The target is a CARDB domain-containing protein from Actinobacteria bacterium ADurb.Bin346.

Target sequence: MIADFKSVVNLTERRGVATIAPSVIFSPQILNEQDNYLIIKKGSQINVTINIENQGNVSENNVPVKATYTIQGVAKAEVKETAIELINPSEQKSVTFSGFSAHPGKKCELKIEAGPVENEVLMSNNVVVFKIMMEK

Starting minibinder sequence: SELRELEERLIAEMKDYMEKVLDGETKEEMAESWYEYRDWAFEVFRDQDVSLAIKKRLYRMYEKFKKFVQALL

Predicted structure:
């Protein structure tokens, strides 16, 4: 889990990006949590904004960010992709994915993946998964 | 109670970091302390048993500590 700091401090290149789960903002907003599901206020579509952080010591270009939205009982996932043009060490960038289908009352999962970047050392922070359900 | 534990952790880490500054530790040693805190915070962010509301509170603390560290370096 913890990187070898002494190796890294000796000018070793360290690369990695993180998707920050608690930075997430939904539109419509989260009303509460029930049984590990985020309950989203009723609306015509779901939009999500989330922050990506460069946790390495190298600037990263064109970092891919992908959102995969699955709905219980629906075979085809909705996939949206974007890229962060430049993100410097310790910097955070927000990405927004708009227009996911509203399925009130259905259990859904939203997976957001950043990177991986080239030669990434720690990949446990790249992916977050939200269990969501829009109210009826 | 869970929130209090997070706040106590933040205060303790800030005090520890300040002591390292006063002791004249290197930037590399101080960076290790920051990476340890970051690793812990992201363990909490990944923990399915921790509510999103609590994680958002920890995230604000994470940002405060990050700014604190950046101001000292």
């Amino acid at each position: 889990m913890i990187a070898d700091f002494k190796s890294v401090v000796n000018l070793t290149e360290r690369r990695g990006v993180a998707t920050i789960a608690p930075s997430v903002i939904f539109s419509p907003q989260i009303l509460n949590e029930q049984d590990n599901y985020l309950i989203i206020k009723k609306g015509s579509q779901i939009n999500v904004t989330i922050n990506i952080e460069n946790q390495g010591n190298v600037s990263e270009n064109n970092v891919p960010v992908k959102a995969t939205y699955t709905i219980q009982g629906v075979a085809k996932a909705e996939v949206k992709e974007t890229a962060i043009e430049l993100i410097n060490p310790s910097e955070q960038k927000s990405v927004t994915f708009s227009g996911f289908s509203a399925h009130p009352g259905k259990k859904c999962e939203l997976k957001i993946e950043a990177g991986p970047v080239e030669n990434e050392v720690l990949m446990s922070n790249n992916v977050v998964v939200f269990k969501i359900m829009m109210e009826k | 109670s869970e929130l209090r534990e997070l706040e106590e952790r933040l205060i303790a880490e800030m005090k520890d970091y300040m002591e390292k500054v006063l002791d004249g530790e290197t930037k590399e040693e101080m960076a290790e302390s920051w990476y340890e805190y970051r690793d812990w915070a992201f363990e909490v962010f990944r923990d399915q048993d921790v509510s999103l509301a609590i994680k958002k509170r920890l995230y604000r603390m994470y940002e405060k500590f990050k700014k604190f560290v950046q101001a000292l370096l």

All the complexes described here are computed models, and the binding outcomes are predictions drawn from them rather than measurements.

The binder with E28R and F42D is predicted to underperform the parent sequence, which at this stage is the starting design. In the parent, F42 on the binder's second helix lies against target A18, I20, Q55 and N125. Aspartate forms hydrogen bonds with the last two but gives up the nonpolar contact with A18 and I20, and the binder settles in a different position. Binder E28 only grazes target V9, and arginine finds no lasting partner. The missing phenyl ring is the likelier cause of the decline, although the two swaps are not separated.

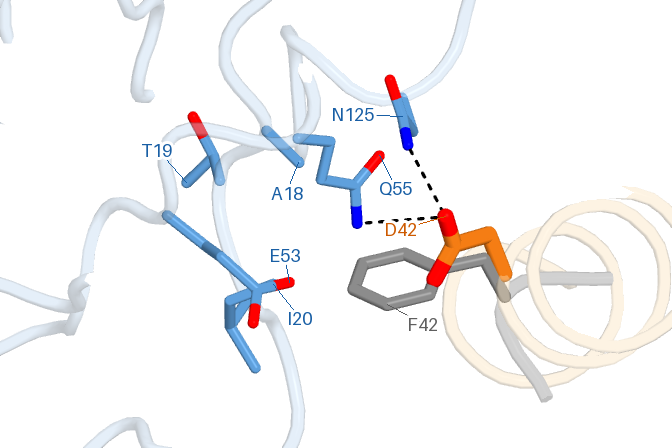
The F42D swap beside target A18, I20, Q55 and N125, with the old side chain in gray, the new one in orange and target residues in blue. Throughout, dashed lines are the polar contacts of just the one model drawn; a bond that most other predictions lack is treated as absent in the text.

With D39E and Q48M, predicted binding suffers. The longer glutamate at binder position 39 reaches target L122, while methionine in the loop at 48 loses a faint contact with target N36. Elsewhere, binder F42 parts from target A18 and Q55, and binder K55 from target P22. Setting a carboxylate against a leucine probably offers little to make up for these losses.

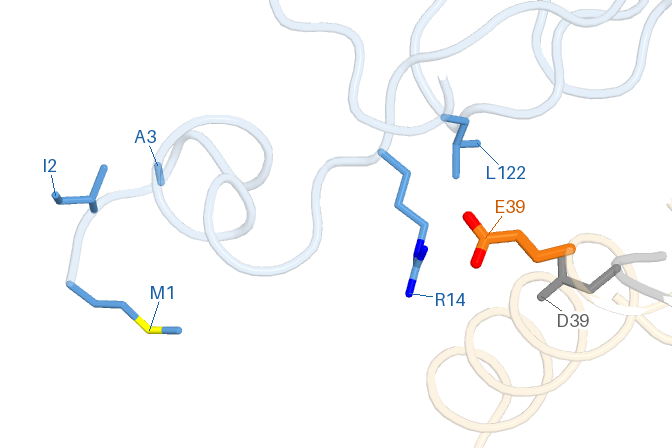
The D39E swap, with target residues including R14 and L122.

Should E36K and A53N be made, recognition of the target is expected to continue essentially unaltered. Binder position 36 makes no sustained contact with either charge. The backbone of binder A53 forms a hydrogen bond with target E33 that disappears in the variant, which suggests that this bond is dispensable. With no gain, the parent sequence is retained.

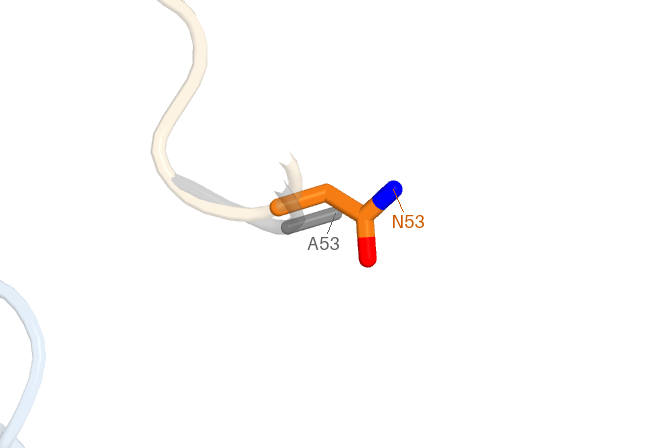
The A53N swap, with no target residue near enough to be drawn.

The S51Y and K55Y variant's predicted binding falls far below that of the parent sequence. Locally, little seems amiss: tyrosine at binder position 51 rests on target E33, which serine only brushed, and tyrosine at 55 meets target P22 as lysine did. Farther away, however, binder F42 loses target Q55, and the hydrogen bonds from binder R46 to target N125 and from binder Y62 to target E53 break. The bulky rings may be accommodated at the expense of the fit elsewhere.

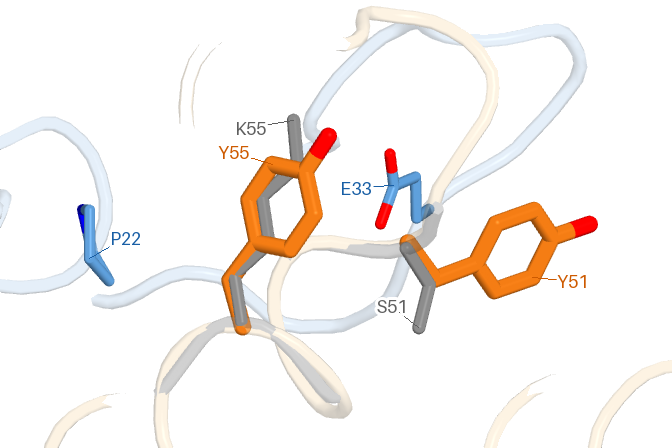
The S51Y and K55Y swaps, with target P22 and E33.

The variant carrying Y35Q, F42S and Y59E should, by prediction, bind less tightly than the parent sequence. Glutamine at binder position 35 stays against target R14 and adds a hydrogen bond to it, but the other swaps strip away a good deal. Serine at 42 keeps only target N125. Y59, on the binder's third helix, covers target I20, P22 and S23 and forms hydrogen bonds with target N51 and Q92, whereas glutamate retains only P22. Both rings thus leave target I20, a plausible reason for the decline.

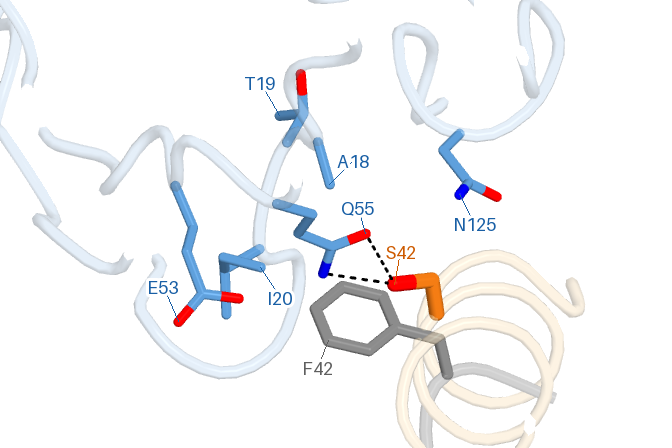
The F42S swap, with target residues including A18, I20, Q55 and N125.

The next variant combines Y35L, E36D and K55E, and the predicted outcome is no appreciable change. Leucine at binder position 35 gives up the tyrosine's contact with target R14, position 36 remains out of contact, and glutamate at 55 still lies against target P22. The binder moves somewhat, and its Y62 loses the hydrogen bond to target E53. Neither the ring at 35 nor the positive charge at 55 appears essential, but the parent sequence stays.

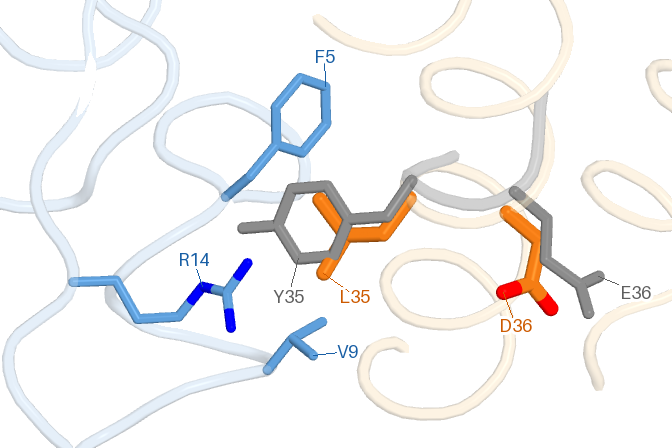
The Y35L and E36D swaps, with target F5, V9 and R14.

The binder with K55Y and K56E is predicted to underperform the parent sequence by a wide margin. Binder K56 donates hydrogen bonds to the backbone of target P22 and V24. Glutamate cannot donate to backbone carbonyls, and keeps only the contact with P22. Tyrosine at 55 extends to target A21, and the binder repositions, gaining contacts with target F5, L11 and R14 while its F42, F45 and L52 lose target A18, P22 and V24, respectively. Both variants containing K55Y fare very poorly, which casts suspicion on that ring, though it is never tested alone.

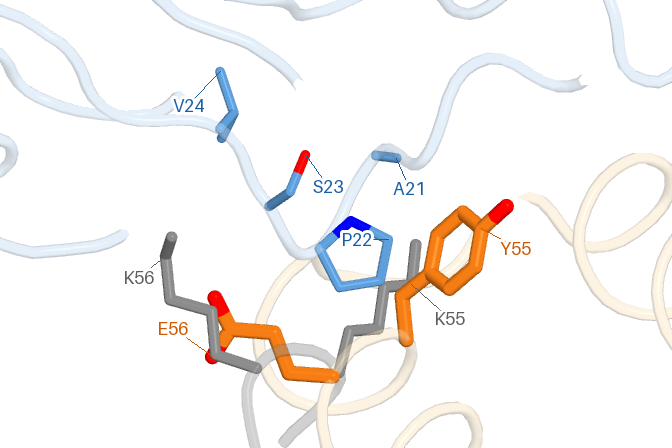
The K56E and K55Y swaps, with target A21, P22, S23 and V24.

As for E28A, F42Y and K56E together, modelled binding suffers. Alanine at binder position 28 skims target V9 much as glutamate did. Tyrosine at 42 preserves the contacts of phenylalanine and adds a hydrogen bond to target E53. Glutamate at 56 again forfeits the bonds to the target backbone, and binder A53 loses its bond to target E33. The loss of K56 is the most economical explanation, and it may mask any benefit from the new hydroxyl at 42.

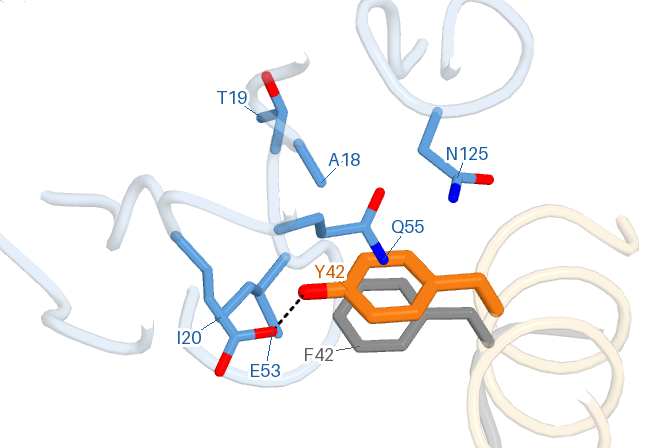
The F42Y swap, with target residues including A18, I20, E53, Q55 and N125.

Should R38K, D39E and E43M be made, recognition of the target is predicted to deteriorate. Binder R38 lies along target Q55 and forms a hydrogen bond with its backbone, but also sits near the like charge of target R14. Lysine keeps the bond and no longer crowds R14, yet loses the close fit against Q55. Positions 39 and 43 make no lasting contact before or after. The reduced contact with Q55 may matter, as may D39E, which also features in an earlier decline.

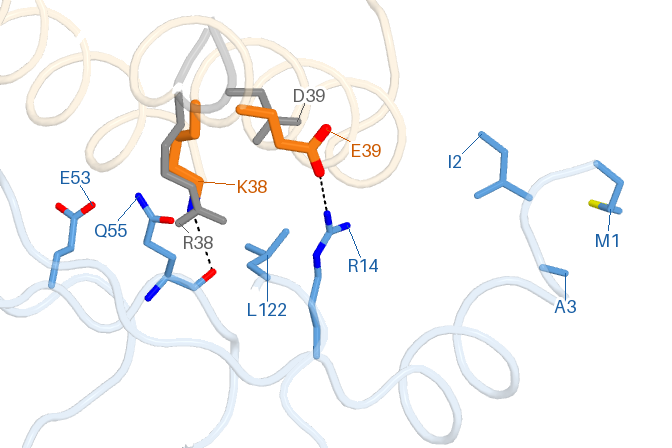
The R38K and D39E swaps, with target residues including R14, Q55 and L122.

The E43R and Y62W variant's computed binding is weaker than that of the parent sequence. Binder Y62 rests against target E53 and forms a hydrogen bond with it, and tryptophan does neither. Arginine at 43 makes only glancing contact with target N125. The binder moves, picking up target N57 and S90 while its F42 leaves target Q55 and its F45 leaves target P22. Since an earlier variant tolerates losing the Y62 hydrogen bond, a poor fit of the larger ring is a likelier explanation than that bond alone.

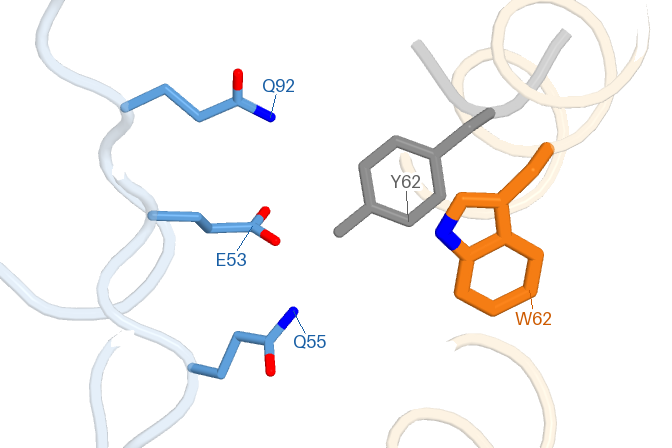
The Y62W swap, with target E53, Q55 and Q92.

The variant with F45H and A53I is expected to bind far less tightly than the parent sequence. Histidine at binder position 45 still meets target P22, and isoleucine at 53 keeps only a trace of contact with target E33, losing a backbone bond that already seems dispensable. These contacts do not explain so large a drop. A polar imidazole may be a poorer partner for proline than a phenyl ring, or the β-branched isoleucine may disturb the start of the third helix.

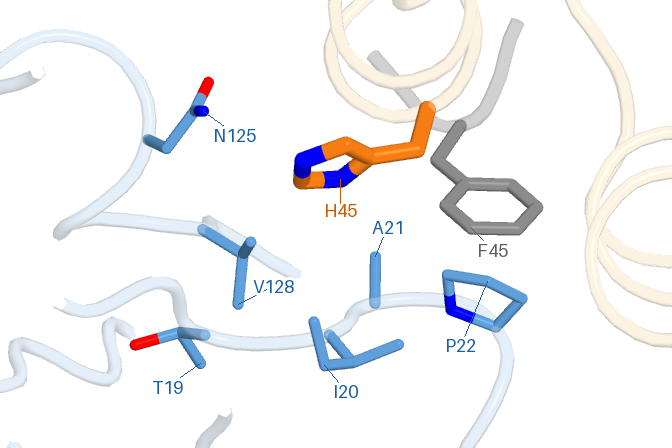
The F45H swap, with target residues including I20, A21 and P22.

Another variant brings together E36A, F45D and K55A, and the predicted outcome is a steep decline. Binder position 36 again touches nothing consistently. Aspartate at 45 places a charge against target P22, while alanine at 55 scarcely reaches it. The binder is displaced, and its R46 forms new hydrogen bonds with target T19 and the backbone of target N125, evidently without compensating. Together with the preceding variant, this suggests that the proline is best covered by a hydrophobic side chain at 45.

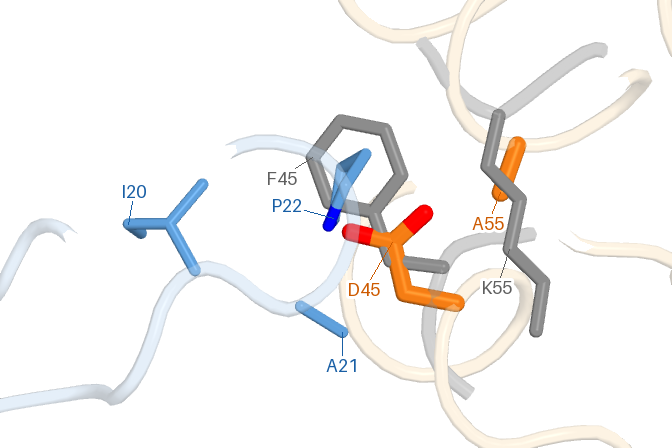
The F45D and K55A swaps, with target I20, A21 and P22.

The binder with W34Y and Q70L is predicted to outbind the parent sequence. Neither tryptophan nor tyrosine at binder position 34 holds a contact with the target in this comparison, and leucine at 70 brushes target S90 just as glutamine did. The contacts therefore leave the gain unexplained. Leucine favors helices, and the swaps could improve the binder's own packing, but this is conjecture. Both are carried forward into a new parent sequence.

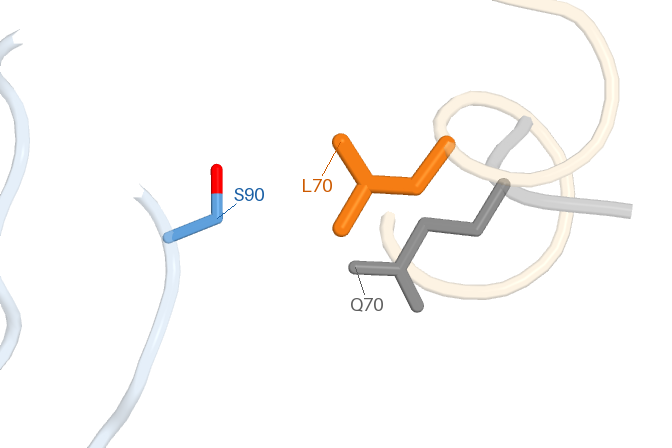
The Q70L swap, with target S90.

With A31V, R38Q and D49G added, predicted binding improves. Valine at binder position 31 reaches target F5 and L11, which alanine does not engage, and binder L73 also comes to rest on F5. Glutamine at 38 gives up the backbone hydrogen bond but stays against target Q55 and removes the positive charge near target R14. Loop position 49 remains out of contact. Added hydrophobic burial and reduced repulsion are both reasonable explanations, and their shares cannot be separated. All three swaps join the parent sequence.

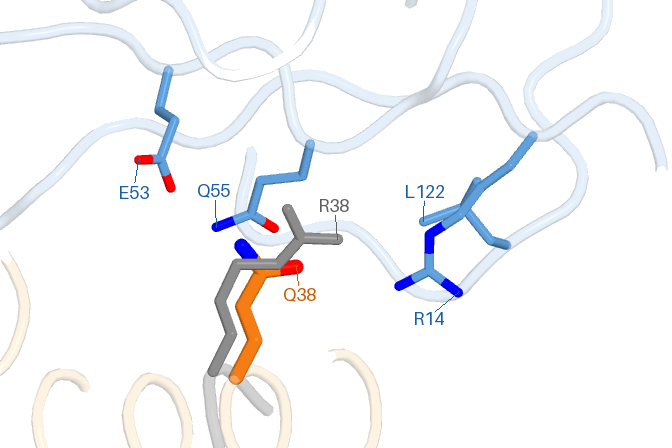
The R38Q swap, with target residues including R14 and Q55.

Should E28R, F42D and K56Q be made in this new parent, recognition of the target is expected to deteriorate. Binder position 28 trades target V8 for target N10. Aspartate at 42 only skims the surface that phenylalanine covered, and binder R46 loses its hydrogen bond to target N125. Glutamine at 56 keeps target P22 but, though able to donate hydrogen bonds, does not reproduce those of lysine. The result is consistent with the earlier declines involving positions 42 and 56.

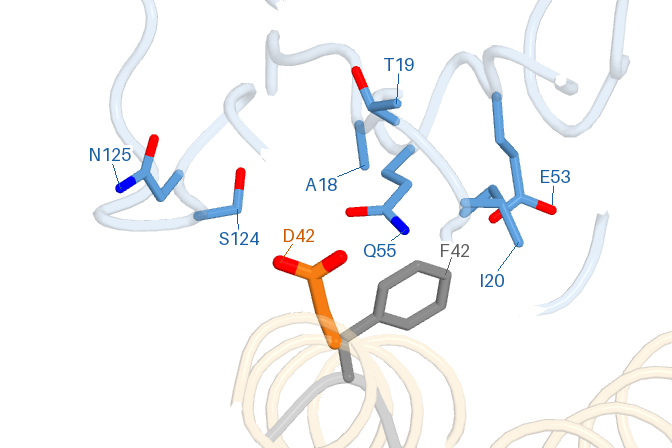
The F42D swap, with target residues including A18, T19, I20, Q55 and N125.

The D39S and L73F variant's predicted binding is far poorer than that of the parent sequence. Phenylalanine at the binder's C-terminus spreads over target I2, F5, V8 and V9, where leucine meets only F5, and binder V31 gains target V9. Serine at 39 loses a marginal contact with target R14. The contacts do not account for the drop. The ring may strain the fit, or the charge of D39 may be useful near R14, but broader hydrophobic contact clearly does not guarantee a better prediction.

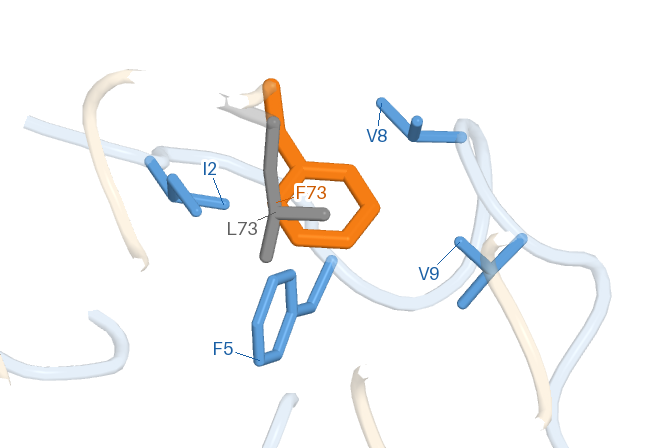
The L73F swap, with target I2, F5, V8 and V9.

The best design overall carries A31V, W34Y, R38Q, D49G and Q70L. It is predicted to bind far better than the starting design, and its interface is modelled with confidence.

Final sequence: SELRELEERLIAEMKDYMEKVLDGETKEEMVESYYEYQDWAFEVFRDQGVSLAIKKRLYRMYEKFKKFVLALL

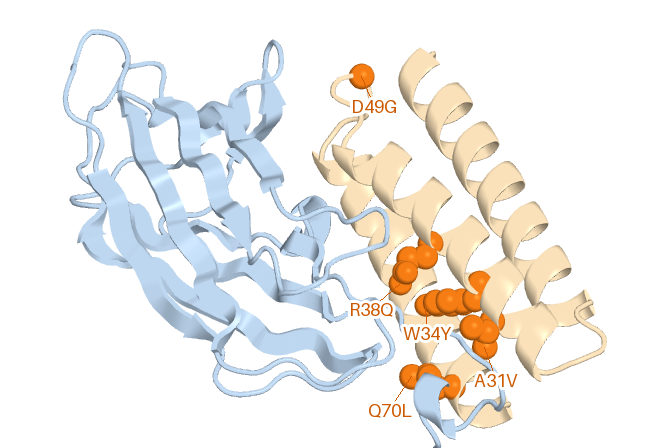
The final complex, with the target in pale blue, the binder in pale orange and the side chains that differ from the start as orange spheres.

The predictions favor a binder that covers the target's A18 to V24 stretch with aromatic and aliphatic side chains: F42 over A18 and I20, F45 against P22, Y59 across I20, P22 and S23, and L52 against V24 and nearby L38. Around this core, they favor keeping binder K56 to bond with the target backbone and binder Y62 against target E53. The final model also retains polar links from binder R46 to target N125, Y59 to target N51 and Q92, and K66 to target E53. At a second patch, binder V31, Y34, Y35, L70 and L73 gather around target F5, while a neutral Q38 meets target Q55 without repelling target R14.

Because every variant combines swaps, the preferences at single positions remain inferences. Within that limit, the predictions disfavor small or polar replacements for the binder's rings at 42, 45 and 59, the loss of lysine at 56, changes to D39, and bulkier aromatics at 55, 62 and 73. They favor extending the interface with modest hydrophobic side chains that leave the central contacts in place.